Nanobody edits at a helical site on a probable molybdenum cofactor guanylyltransferase

A tyrosine projects from a helix of the target, amid leucines and isoleucines bordered by charged residues. This is the site our nanobody faces on a probable molybdenum cofactor guanylyltransferase from an Anaerolineae bacterium. All structures and binding effects here are computed, and none has been tested by experiment.

Target sequence: MPDVSCAVLAGGASSRFGRDKALVQLGGQTLIQRVVERLGKVSDDVLIVGNRLERFAGMEVRLVEDMVQGAGALGGVYTAVQACRHRRVLCVACDMPFLDLNLIRYMFLISPGYDVVMPYVRGEAEPLHAIYSKTCAAAIKAALDAGERRIISFLGQVRVRDVREDEIRILDPNLRSFFNLNVPGDLARMEAILEEQKAEA

Starting nanobody: QVKLEESGGGLVQAGRSLRLSCAASEHLSSMPFIGWFRQAPGKERESVAVILVLGGLISYADSVKGRFTISRDNAKKTLYLQMNSLKPEDTAVYYCAALDKSNTGKGSWGQGTQVTVSS

Modelled complex:
């Protein structure tokens, strides 16, 4: 498999969750620690992209500040594409602790010939679990210059490989890759998943 | 780690057929996916046909749909690629690749077999 980059997007303001999602504890580690550790199993180039990076100073991972302030997730993806060492970067949210490594490897293996590899779950794009090539940079920049903040805004300008839900469910039947922290009850659900994984081990 | 060995490549006239084989050191059912990839001169390696083994789902590149067929013989631990109606643009080194259950490696690749399609 070719060398690949992975970026954890940790930019943005206070969430509706009422605290810093990246630093929420799950089983003795922060969510971002779990995400970075998981990605380290598939990539030699893992970076955190965001703001207030002093939060992560003790982590053994590259820390990269957002290049475009106030640009939302699209700005984070732009920074990841620019800063990553390899041709392609998987961008994931900092609050996705259950990434399926076979799904990630599959997405990278099928990525040649495309600018973006985009999962779709229940009819919705998952842009914060997607692969972006450096060939996207101009399209992303144009969208940012036009005031766009959403990642989907530039997809019409590039070659996209949709990863259908039936493909995803073969590798990740319970869609755990896409479970993130949005509401207070989600942490309890994450704890239950973690306990289930320990029992299955 | 699974070992993969391709065979069946060669020189063939456009419009004709060729069948590639990939012998695996382990049962194909034990791998999350296995597939055929190719790399033409000066181009990036690309997927041709992939089986998501646990679900039996097959995916083809648009450029080969209707012409190529991926199949397997589990008893022989062998993956096949039947290539019909070959075109000069199908000229490439063809690779078999799989991801093993350990989920710790970068996947396993064969050494490749050359397919050359003359007009």
């Amino acid at each position: 498999m070719p060398d690949v980059s992975c970026a954890v997007l940790a930019g943005g303001a206070s969430s509706r969750f009422g605290r810093d999602k990246a630093l929420v504890q799950l089983g003795g580690q922060t969510l971002i620690q779990r995400v970075v550790e998981r990605l380290g199993k598939v990539s030699d180039d893992v970076l955190i992209v965001g703001n207030r990076l002093e939060r992560f100073a003790g982590m053994e991972v590259r820390l990269v500040e957002d290049m475009v302030q106030g640009a939302g997730a699209l700005g984070g993806v732009y920074t990841a594409v620019q800063a990553c060492r390899h041709r392609r970067v998987l961008c994931v949210a900092c609050d996705m602790p259950f990434l399926d490594l076979n799904l990630i490897r599959y997405m990278f293996l099928i990525s040649p010939g495309y600018d973006v590899v985009m999962p779709y779950v229940r009819g919705e794009a998952e842009p914060l679990h997607a692969i972006y090539s450096k060939t996207c940079a101009a399209a992303i920049k144009a969208a940012l210059d036009a005031g766009e903040r959403r990642i989907i805004s530039f997809l019409g300008q590039v070659r996209v490989r949709d990863v259908r839900e039936d493909e995803i469910r073969i590798l990740d039947p319970n869609l755990r890759s896409f479970f993130n922290l949005n509401v207070p009850g989600d942490l309890a659900r994450m704890e239950a998943i973690l306990e289930e994984q320990k029992a299955e081990a | 780690q699974v070992k993969l060995e391709e065979s069946g490549g060669g020189l063939v006239q456009a419009g004709r057929s060729l069948r590639l084989s990939c012998a695996a050191s382990e049962h194909l059912s034990s791998m999350p996916f296995i597939g055929w990839f190719r790399q033409a001169p000066g181009k990036e390696r690309e997927s041709v046909a992939v089986i998501l083994v646990l679900g039996g789902l097959i995916s083809y590149a648009d450029s080969v749909k209707g012409r190529f067929t991926i199949s397997r013989d589990n008893a022989k631990k062998t993956l096949y690629l039947q290539m019909n109606s070959l075109k000069p643009e199908d000229t490439a080194v063809y690779y078999c690749a799989a991801l093993d259950k350990s989920n710790t490696g970068k996947g396993s690749w064969g050494q490749g077999t050359q397919v050359t399609v003359s007009s």

Numbering runs sequentially along each chain, without an antibody numbering scheme. Initially, the nanobody's Phe33 in CDR1 rests against that tyrosine, target Tyr106, and nearby Leu109. In CDR2, Leu52 and Leu57 cover the target's helical stretch around Glu167 and Ile170, while Leu99 in CDR3 meets target Asn102 and Arg105. Every edit is made in the nanobody, and each design is compared with the reference, the best design so far.

Design 1. Phe33→Leu and Leu52→Val make predicted affinity much lower. In the reference, Phe33 lies against target Tyr106 and Leu109, and Leu52 touches Tyr106, Glu167, Ile170 and Leu171. Both replacements are smaller and may leave this largely hydrophobic surface poorly covered. The model finds no reliable binding arrangement, however, so the new contacts are unknown.

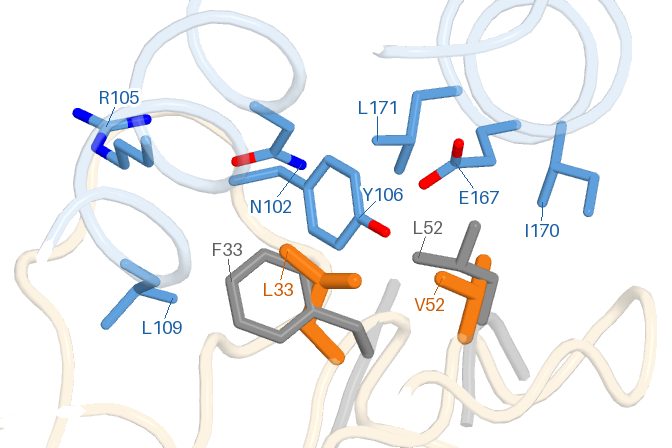
Phe33→Leu and Leu52→Val near target Tyr106, Leu109 and Ile170, with old side chains in gray, new ones in orange and target residues in blue. Each close-up shows one of several predicted models, with close polar atoms joined by dashes; the text goes by what most predictions agree on, which may be fewer bonds.

Design 2. With Gly107→Glu in CDR3, the modelled interaction gets stronger. Glycine makes no lasting contact, whereas glutamate reaches target Met1 and forms a salt bridge with target Arg105. Pairing with that positive charge probably outweighs the loss of a hydrogen bond from the nanobody's Asn103 to the same arginine. This design becomes the reference.

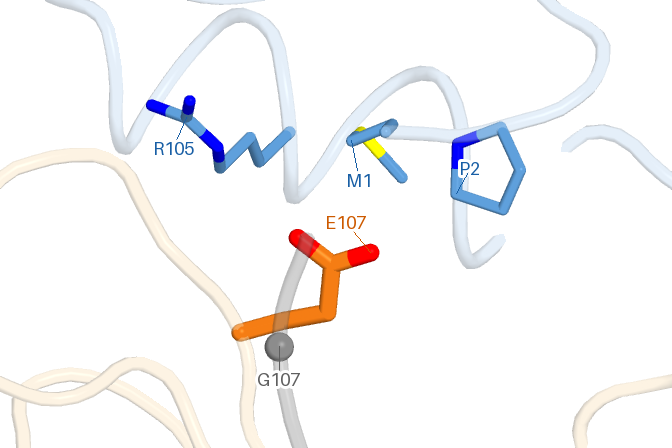
Gly107→Glu with target Met1, Pro2 and Arg105.

Design 3. Ile34→Met in CDR1 and Asn103→Asp in CDR3 give higher predicted affinity. Asn103 has no steady contact in the reference, while the negatively charged aspartate pairs with target Arg38. Neither residue at position 34 engages the target consistently. Elsewhere, the nanobody's Pro32 gains contact with target Leu171, and its Leu99 with target Tyr106. The gain could come from the salt bridge, the shifted packing or both, and the two edits carry forward together.

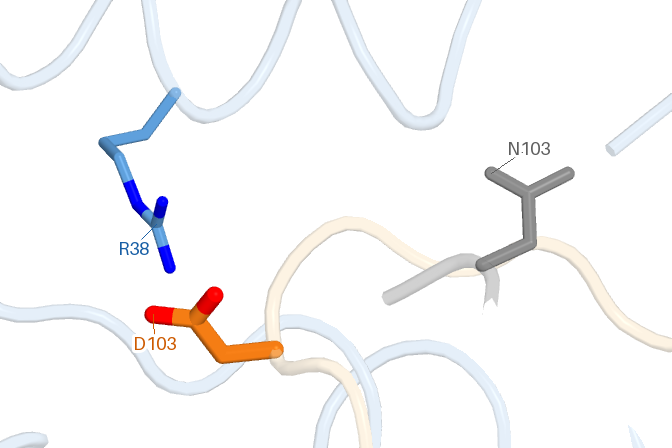
Asn103→Asp beside target Arg38, with the old binder laid onto the new pose.

Design 4. Leu52→Tyr and Leu57→Lys weaken the modelled interaction greatly. Tyr52 hydrogen-bonds to target Tyr106 and Glu167, and Lys57 forms a salt bridge with target Asp166. But the leucines' packing against Asp166, Glu167 and Leu171 disappears, and the nanobody's Leu99 loses target Asn102. New polar bonds must repay the cost of shedding water, and here they may not compensate for a poorer fit.

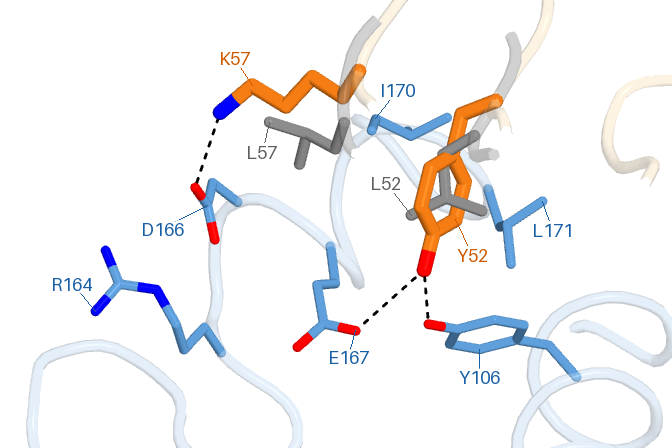
Leu52→Tyr and Leu57→Lys with target Tyr106, Asp166, Glu167 and Ile170.

Design 5. Val50→Tyr in CDR2 and Thr104→Ala in CDR3 raise predicted affinity. Valine only grazes target Tyr106 and Ile110. The larger tyrosine lies against both and hydrogen-bonds to target Tyr106 and Arg161, suiting a spot where nonpolar and polar groups meet. Position 104 has no steady contact before or after, so the tyrosine is the likelier cause, though it is not tested alone. Both edits enter the reference.

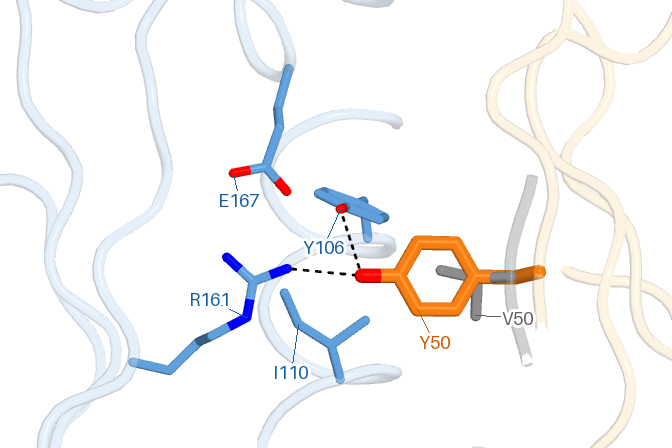
Val50→Tyr with target Tyr106, Ile110 and Arg161.

Design 6. After Leu99→Val, the modelled interaction is far weaker. Leucine spans target Asn102, Arg105, Tyr106 and Leu109, but valine retains only Asn102. Although the nanobody's Glu107 gains packing against Arg105, valine appears too short to fill the space along this helix. As a lone edit, it ties the loss directly to position 99.

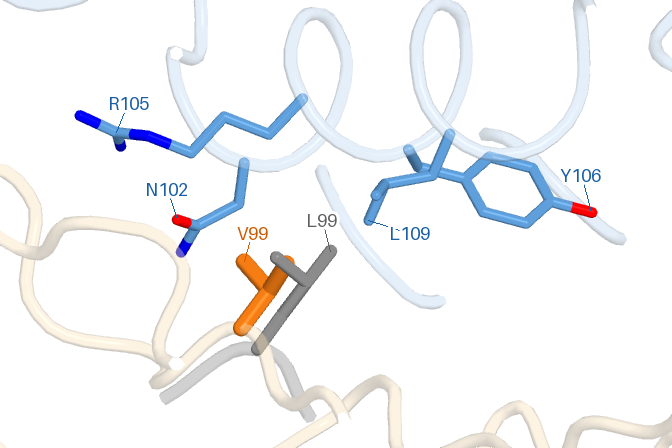
Leu99→Val facing target Asn102, Arg105, Tyr106 and Leu109.

Design 7. Tyr50→Val with Leu52→Ile leaves predicted affinity much lower. Restoring valine removes the hydrogen bonds to target Tyr106 and Arg161, leaving only a faint touch on Ile110. Ile52 keeps target Tyr106 and Ile170 but loses Glu167, and the nanobody's Leu99 slips off target Asn102. The result fits a useful role for Tyr50, though either edit could contribute.

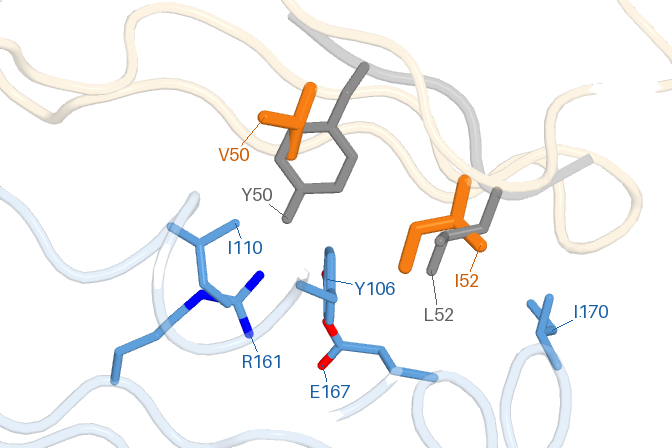
Tyr50→Val and Leu52→Ile with target Tyr106, Ile110, Arg161 and Glu167.

Design 8. Leu52→Asn and Leu99→Ile bring a steep fall in predicted affinity. The polar Asn52 keeps target Ile170 but gives up Tyr106 and Glu167. The nanobody's Leu57 also loses Ile170, while its Leu54 gains it. Ile99 preserves all of leucine's partners, so suspicion falls on position 52, although isoleucine's different branching is not ruled out.

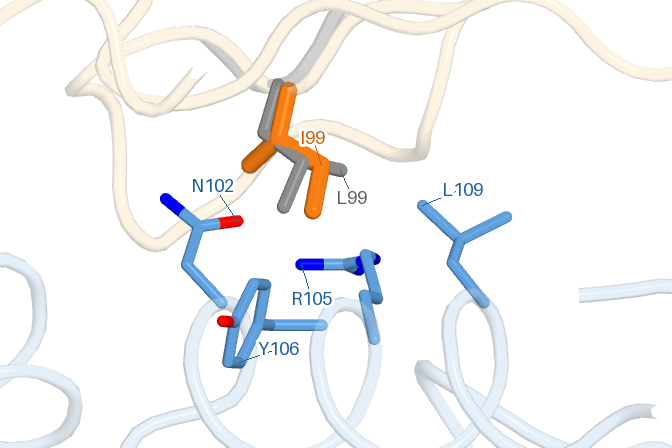
Leu99→Ile against target Asn102, Arg105, Tyr106 and Leu109.

Design 9. Asp103→Asn leaves the modelled interaction essentially unchanged. The salt bridge to target Arg38 goes, and asparagine instead touches target Leu101 and hydrogen-bonds to the backbone of target Leu101 and Asn102. The salt bridge therefore seems dispensable, a caution against crediting it for the gain in design 3. The reference keeps aspartate.

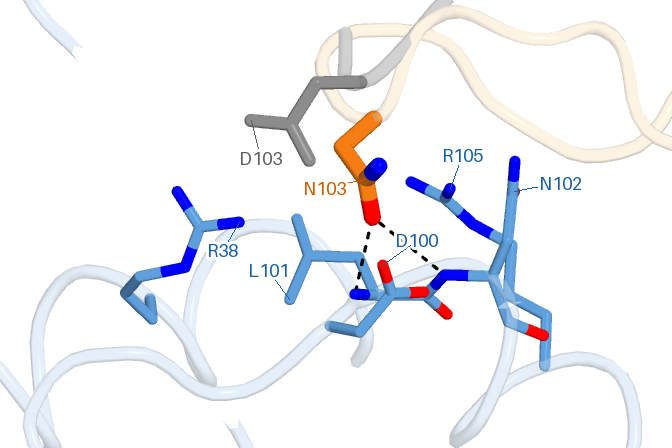
Asp103→Asn near target Arg38, Leu101 and Asn102.

Design 10. When Leu52→Ile accompanies Leu99→Val, predicted affinity is far lower. Ile52 retains leucine's partners this time, but Val99 loses target Tyr106 and Leu109, and the nanobody's Leu57 loses target Ile170. New contacts from the nanobody's Phe33 to target Ile110 and from its Lys101 backbone to target Asn102 do not make up the difference. Val99 alone produces a large loss in design 6, so this says little about Ile52.

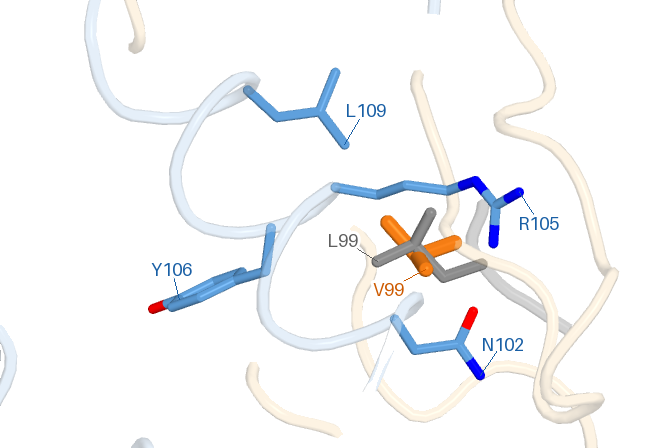
Leu99→Val beside target Asn102, Arg105, Tyr106 and Leu109.

Design 11. Phe33→Ile and, in CDR3, Ser102→Ile make the modelled interaction much weaker. Ile33 keeps target Tyr106 but trades Leu109 for Leu171. Serine's light touch on target Asn102 vanishes, as does a hydrogen bond from the nanobody's Asp100 backbone to that residue. A broad aromatic ring may bridge Tyr106 and Leu109 better than a branched chain, though the second edit could share the blame.

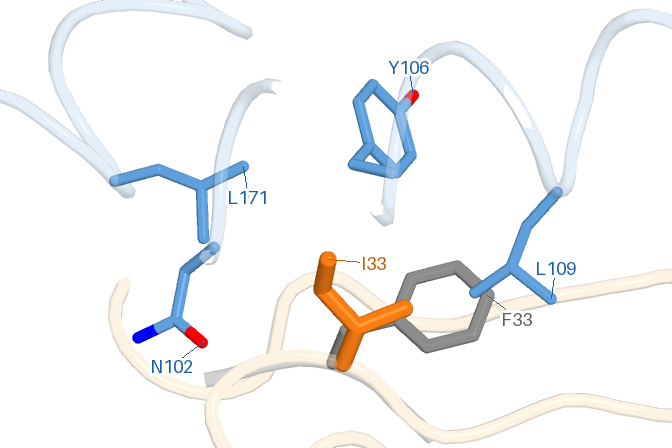
Phe33→Ile with target Tyr106, Leu109 and Leu171.

Design 12. Leu54→Lys in CDR2 and Asp103→Asn barely alter predicted affinity. Leu54 only brushes target Ile170, and lysine finds no steady partner. Asn103 again gives up target Arg38, now contacting target Asp100, Leu101 and the Asn102 backbone. Both positions appear tolerant, and the reference stands.

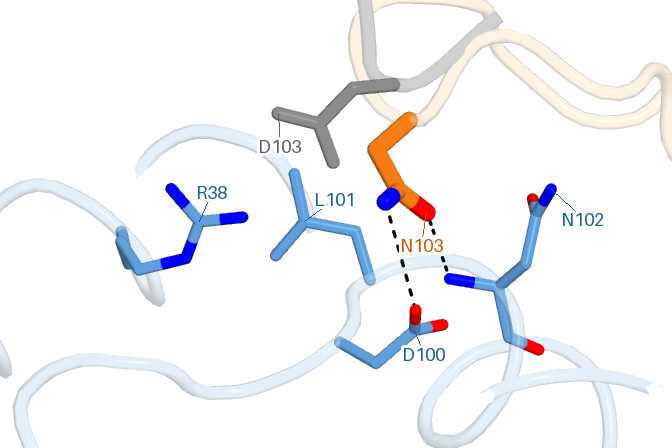
Asp103→Asn with target Arg38, Asp100, Leu101 and Asn102.

Design 13. With Phe33→Ala and, in CDR3, Lys106→Glu, the modelled interaction weakens sharply. Alanine scarcely reaches target Tyr106 and loses Leu109. Lysine's marginal contact with target Arg105 disappears, and the new glutamate forms no lasting contact despite its complementary charge. The nanobody's Glu107 also loses its salt bridge to Arg105, and its Leu99 loses target Asn102. Removing the ring plausibly opens a gap, but the charge reversal may matter too.

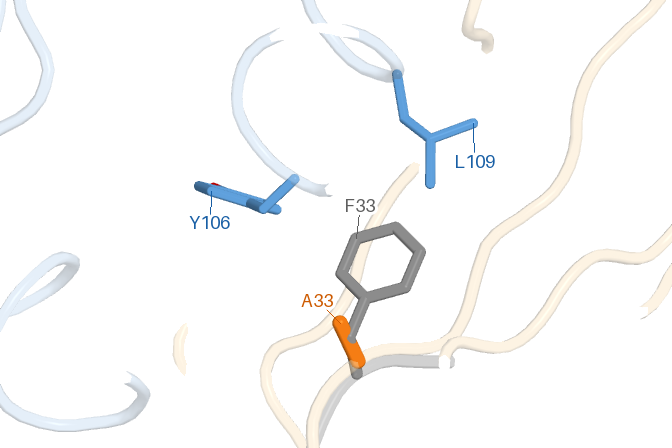
Phe33→Ala opposite target Tyr106 and Leu109.

Design 14. Leu57→Glu and, in CDR3, Asp100→Ser yield about the same predicted affinity. Position 57 exchanges packing on target Asp166, Glu167 and Ile170 for a salt bridge with target Arg164. Ser100 preserves the hydrogen bond to target Asn102, which uses the nanobody's backbone. The nanobody's Ser102 and Asp103 add contacts with target Asn102 and Leu101, respectively, while its Tyr50 loses the hydrogen bond to target Tyr106. Gains and losses seem to cancel, and neither edit is kept.

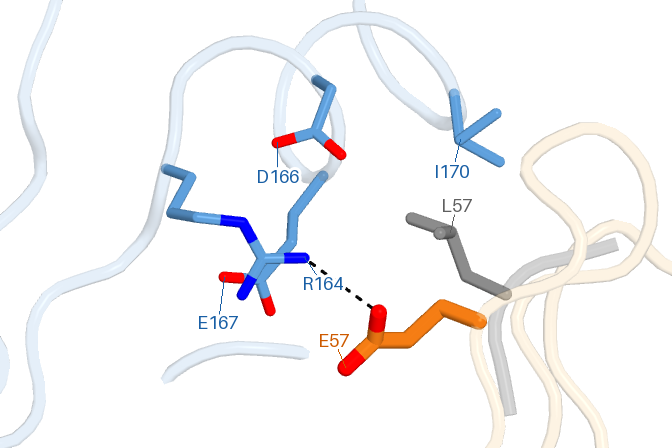
Leu57→Glu near target Arg164, Asp166, Glu167 and Ile170.

Design 15. Asp103→Met and Gly105→Gln in CDR3 leave the modelled interaction much as it was. Methionine loses the salt bridge to target Arg38 and finds no stable replacement. Glutamine keeps glycine's backbone hydrogen bond to target Arg105 and adds contact with target Asn102. This part of the loop seems to accept varied side chains, and the reference stays.

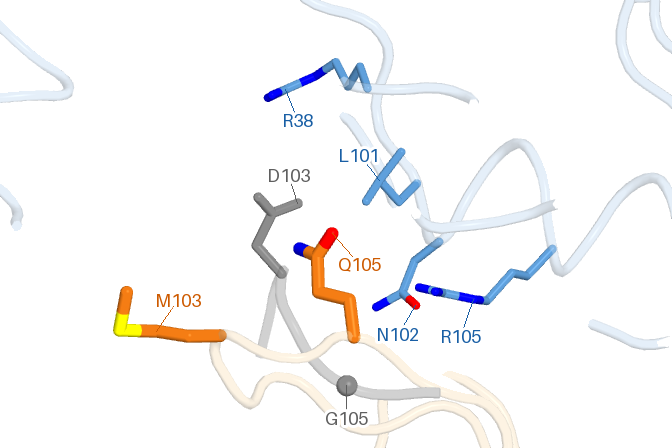
Asp103→Met and Gly105→Gln with target Arg38, Asn102 and Arg105.

The best overall is design 5, which carries Ile34→Met, Val50→Tyr, Asn103→Asp, Thr104→Ala and Gly107→Glu. Its interface is modelled with confidence, and its predicted affinity is far higher than that of the starting nanobody.

Final nanobody: QVKLEESGGGLVQAGRSLRLSCAASEHLSSMPFMGWFRQAPGKERESVAYILVLGGLISYADSVKGRFTISRDNAKKTLYLQMNSLKPEDTAVYYCAALDKSDAGKESWGQGTQVTVSS

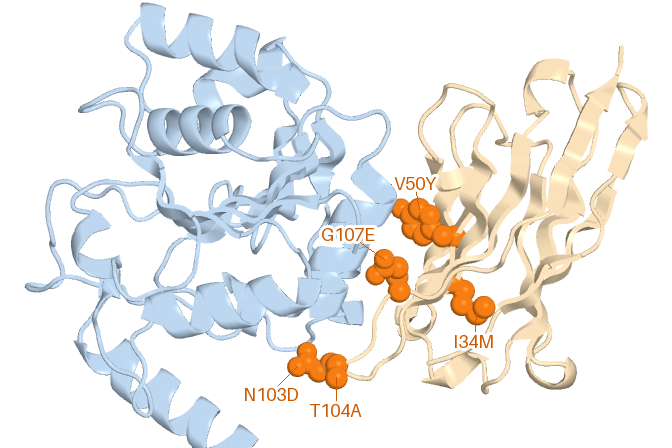
The final complex, with the target in pale blue, the nanobody in pale orange and side chains that differ from the start as orange spheres.

For this target, the predictions favor close packing around its Tyr106, Leu109, Ile110 and Ile170. In the nanobody, that means an aromatic ring at 33, a tyrosine at 50 whose hydroxyl reaches target Arg161, and leucines at 52 and 99. The evidence is most direct for Leu99, since the others change only in combinations. Framework Phe37 and Trp109 also cover target Leu109, and framework Glu44 pairs with target Arg87 and Arg88, though these go unedited.

At the edge, the predictions favor glutamate at nanobody position 107, facing target Arg105, while positions 54, 57, 100, 103 and 105 appear more forgiving. They argue against shrinking the central side chains, or trading their snug fit for extra hydrogen bonds and salt bridges.